Substitutions in a minibinder against conjugal transfer protein TraQ

The binder covered a helical surface of TraQ, a conjugal transfer protein from Pseudomonadota. Much of that surface was hydrophobic, made of leucine, methionine and small residues, with polar and positively charged side chains toward one end. All structures and outcomes here are computer predictions of binding, and none was measured.

Target sequence: MDISAMLVNLARDAAAVMWLALWTMGELVGTLYCGNAVLRMSRAARLPGQPPVTMGELVPVMLVGGLMYNLSVFINATWNSMGTGTIAYGPVAYATGATFGRFADAINAVLTLASIAGGYFFFKGVILLKHSVADGQNPQGGEDIVWRALVHMIGGCMLVQIADMIERFRQTMHVVW

Starting binder, 66 residues: QSELHKKIRKKFVKIIIKALDDKYKKYKDDDYDDYYAYKKQKAALQALLNYDGENASLFLLIKLLN

The binder's first helix lay along target residues L20 to L28, its second reached target L32, N36, L39 and R43, and its third covered target T31 to L39 and touched Y69. Each variant was made from the working design, the best so far, and compared with it.

L64->Q was predicted to diminish binding greatly. In the binder's third helix, L64 had rested against target G35, whereas the glutamine variant could not be placed reliably on the target. Glycine leaves a shallow hollow on a helix, which probably suits a nonpolar side chain better than an amide needing hydrogen-bond partners.

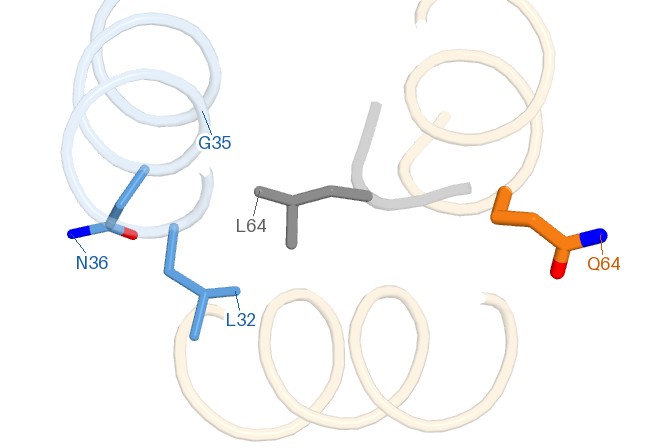
L64->Q overlaid on the earlier pose near target L32, G35 and N36, with the old side chain gray, the new one orange and target residues blue. The close-ups each come from a single predicted structure, whose polar contacts are dashed; the text goes by what most predictions agree on, which may be fewer bonds.

With Y36->N, in the second helix, predicted affinity decreased. The tyrosine had lain against target L39 and R43, but the shorter asparagine kept no consistent contact. Binder D33 also lost its salt bridge to target R43, and binder F12 its contact with target T24. The ring may have both covered the leucine and steadied the arginine.

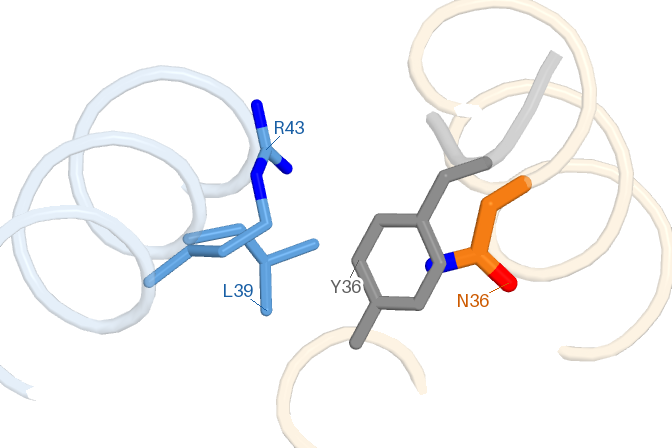
Y36->N beside target L39 and R43.

A37->D, the next position along, gave a predicted gain. The alanine had only grazed target N36 and L39. The aspartate settled against target N36 and formed salt bridges with target R40 and R43, so the gain plausibly came from placing a negative charge within reach of both arginines. This variant became the working design.

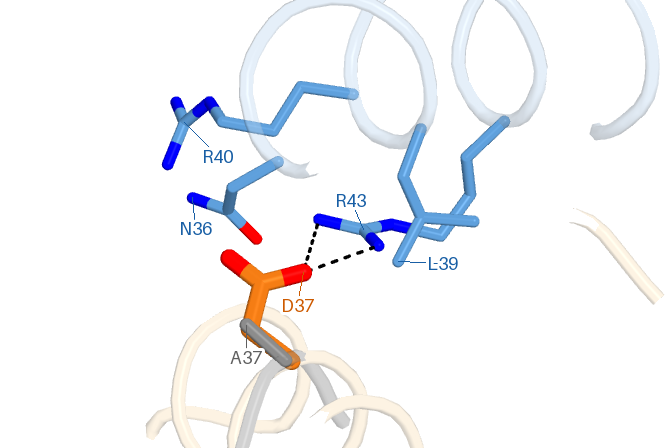
A37->D with target N36, L39, R40 and R43.

D33->N left predicted binding about the same. One turn before binder D37, the aspartate had formed a salt bridge with target R43, and the asparagine stayed against that arginine through a hydrogen bond. A neutral partner seemed sufficient, perhaps because D37 now supplied a charge. The working design kept D33.

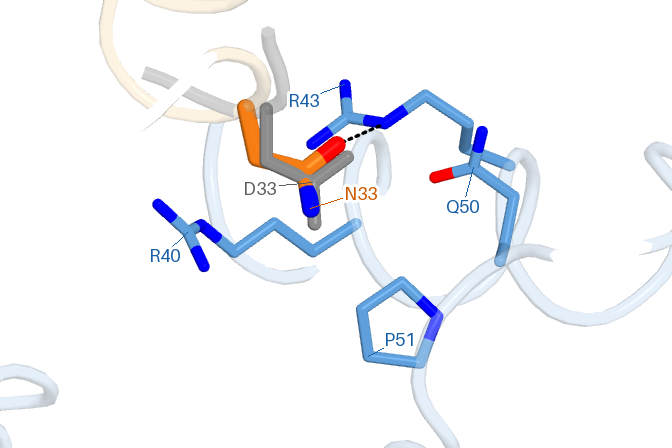
D33->N near target R40 and R43.

For Q1->I, the predicted effect was negative. Neither side chain held a lasting contact with the target from the loop at the binder's N-terminus, so the contacts do not explain the loss.

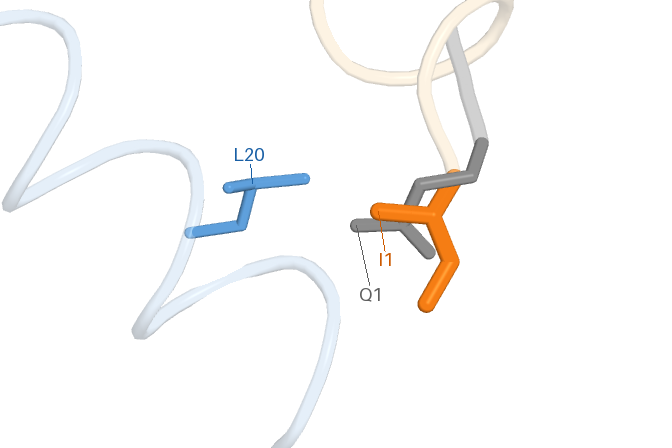
Q1->I with target L20.

R9->F brought a large predicted loss. The arginine, in the first helix, had only brushed target T24 and L28 in the working design, and with phenylalanine the model found no trustworthy arrangement of the complex. A rigid ring may fit this edge less well than a flexible, charged chain, although such light contacts hardly account for so large an effect.

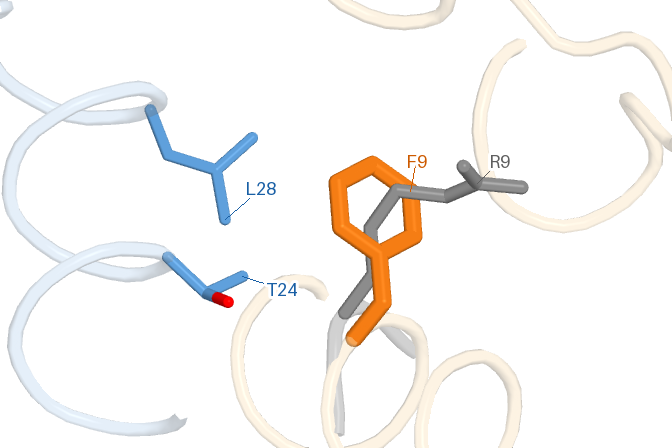
R9->F near target T24 and L28.

Predicted binding was far weaker with L64->K. The leucine had been touching target G35 and L39, and the lysine variant, like the glutamine one, had no dependable bound position. Both results suggest that a polar tip, charged or neutral, is costly against this nonpolar patch.

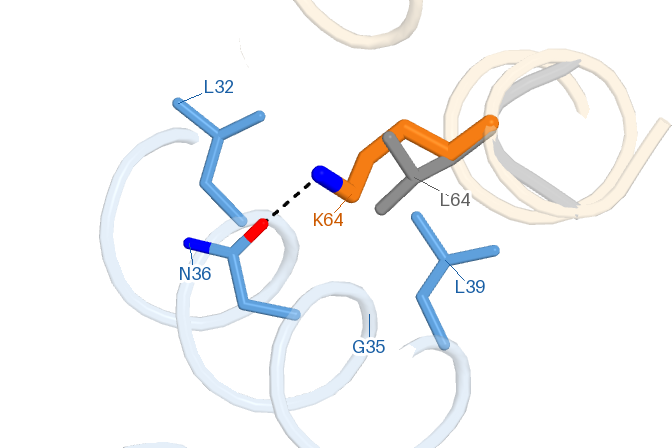
L64->K with target L32, G35, N36 and L39.

S57->I made no appreciable difference to predicted affinity. In the third helix, serine had touched target Y69, while isoleucine also reached target E27 and T31, and binder V13 picked up target L28. Covering partly polar neighbors with a nonpolar group may have offered little net benefit. The serine stayed.

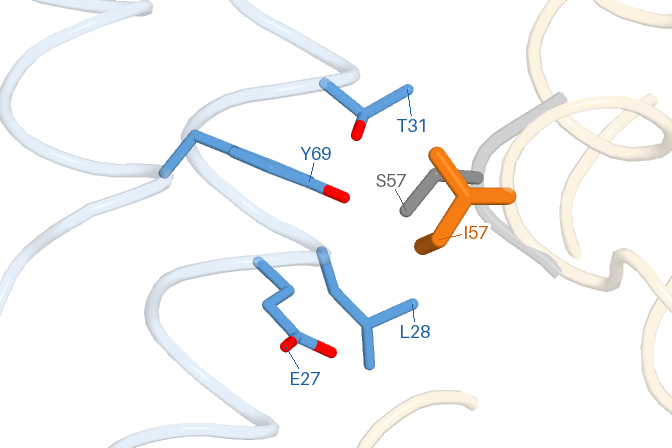
S57->I among target E27, L28, T31 and Y69.

H5->E was predicted to boost binding. The histidine, in the first helix, had lain against target T24 and hydrogen bonded to it. The glutamate instead leaned on target L20 and came close to target E27, a like charge that would ordinarily repel it. Binder V13 gained contact with target L28, but it had also done so with S57->I, without benefit. The contacts therefore offer no clear reason for the gain. E5 joined D37 in the working design.

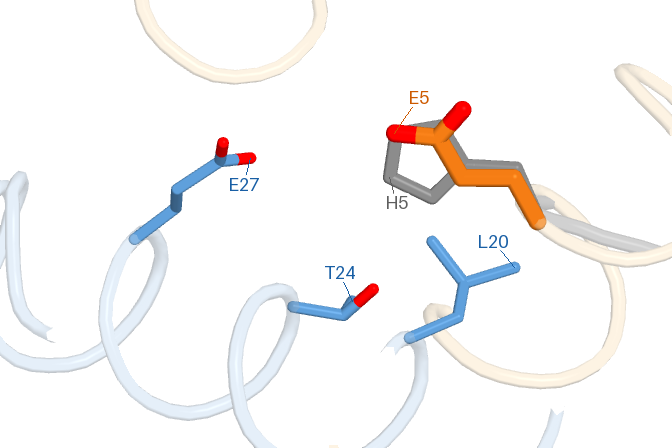
H5->E with target L20, T24 and E27.

With F12->N, predicted affinity increased. The phenylalanine had rested on target A21 and M25. The asparagine kept the methionine contact and hydrogen bonded to the backbone of target A21. The rest of the first helix adjusted: binder I15 met target M25, while binder L4, I8 and R9 lost contact with target L20, T24 and L28, respectively. A smaller side chain with a backbone partner may have seated the helix better, even on a mostly hydrophobic surface. N12 was carried forward.

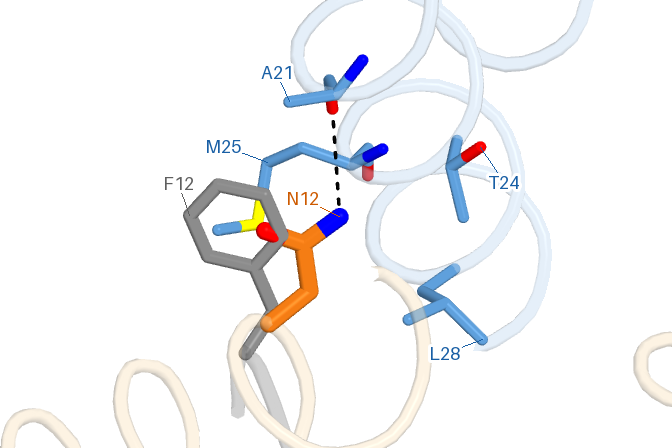
F12->N beside target A21, T24, M25 and L28.

L64->Q, now made in the design carrying E5, N12 and D37, produced a steep predicted loss. Leucine had been lying against target L32 and G35, and glutamine again left the binder's placement uncertain. The gains elsewhere apparently did not relieve the need for a nonpolar side chain here.

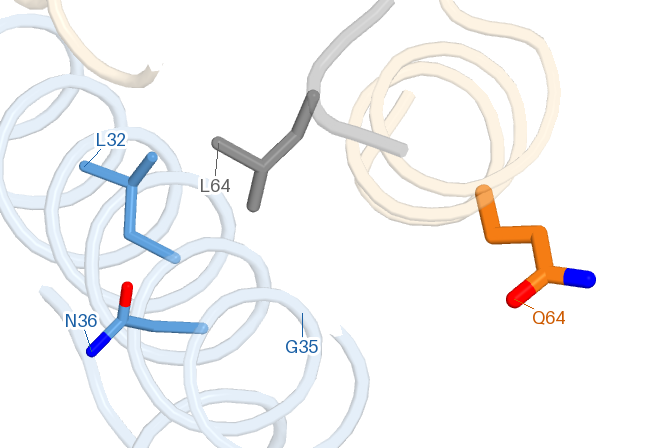
L64->Q overlaid on the preceding working design's pose, with target L32, G35 and N36.

The predicted effect of I16->L was neutral. From the first helix, both side chains touched target M25, L28 and V29. This hydrophobic patch seemed indifferent to where the side chain branched, and I16 was retained.

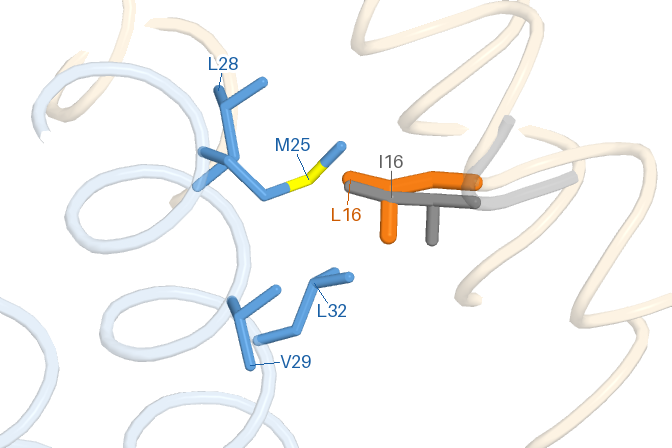
I16->L against target M25, L28, V29 and L32.

L61->F scarcely altered predicted binding. The leucine, in the third helix, had only skimmed target T31 and G35, and the phenylalanine made fuller contact with both. There seemed to be room for a ring but no reward for it, so the leucine remained.

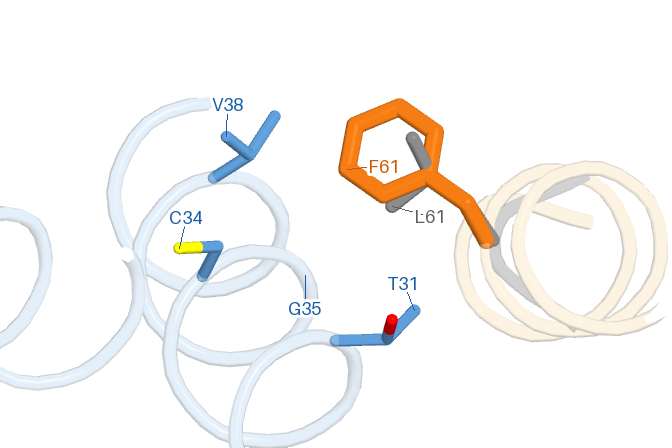
L61->F near target T31, C34, G35 and V38.

Predicted affinity held steady with I8->V. The smaller valine preserved the isoleucine's contacts with target L20 and A21, and binder L4, a turn away in the first helix, regained target L20. The missing carbon may have been dispensable, or offset by that neighbor. The working design kept I8.

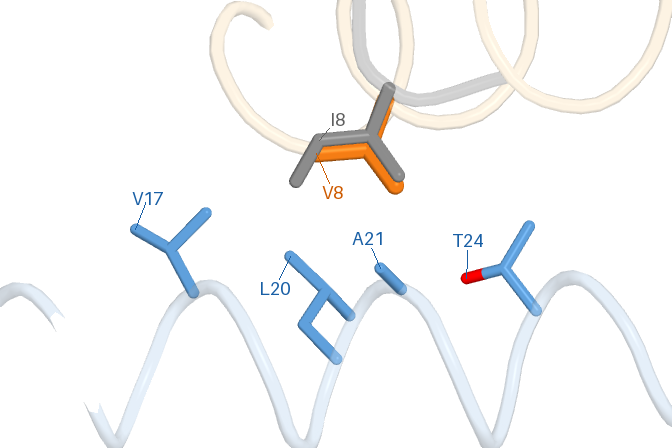
I8->V with target V17, L20, A21 and T24.

L65->I yielded neither a predicted gain nor a predicted loss. At the end of the third helix, leucine had touched target V38 and L39, whereas isoleucine touched only V38. The contact with L39 seemed expendable at this position, and the substitution was not adopted.

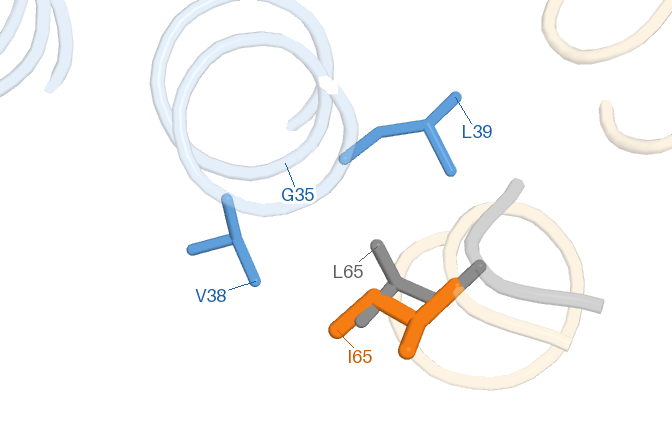
L65->I beside target G35, V38 and L39.

The best design overall was H5->E + F12->N + A37->D. Its predicted binding was far stronger than that of the starting binder, and its interface was modelled with confidence.

Final binder: QSELEKKIRKKNVKIIIKALDDKYKKYKDDDYDDYYDYKKQKAALQALLNYDGENASLFLLIKLLN

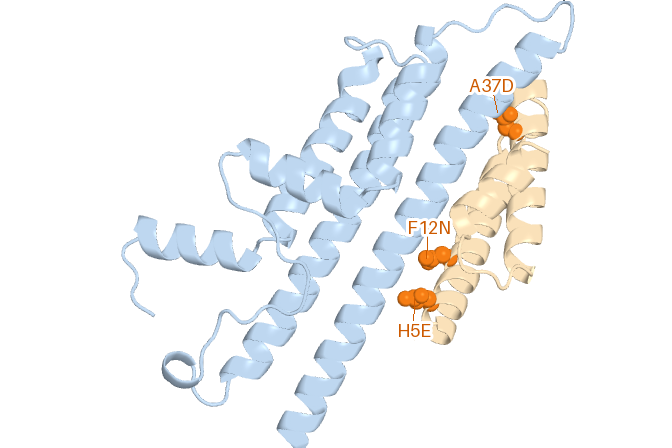
The whole final complex, with the target pale blue, the binder pale orange and the side chains that differ from the start as orange spheres.

Against this target, the predictions favor a nonpolar center with well-placed polar partners around it. Binder L64 is best kept over target L32 and G35, where both glutamine and lysine brought large predicted losses. Binder L45 and L60 also cover target L32, though neither was varied. Aliphatic side chains suit binder positions 8, 16 and 65, where close relatives were interchangeable, while extra bulk at 57 or 61 brought no predicted benefit.

Facing target R40 and R43, the predictions favor aspartate at binder position 37, the tyrosine at 36 over a short amide, and either aspartate or asparagine at 33. Binder D34 also paired with target R40 in the final model, but went untested. In the first helix they favor asparagine at 12, able to reach the backbone of target A21, and glutamate at 5, for reasons that remain unclear. They argue against phenylalanine at 9 and isoleucine at 1, even though the original residues there had little or no contact with the target in the working design.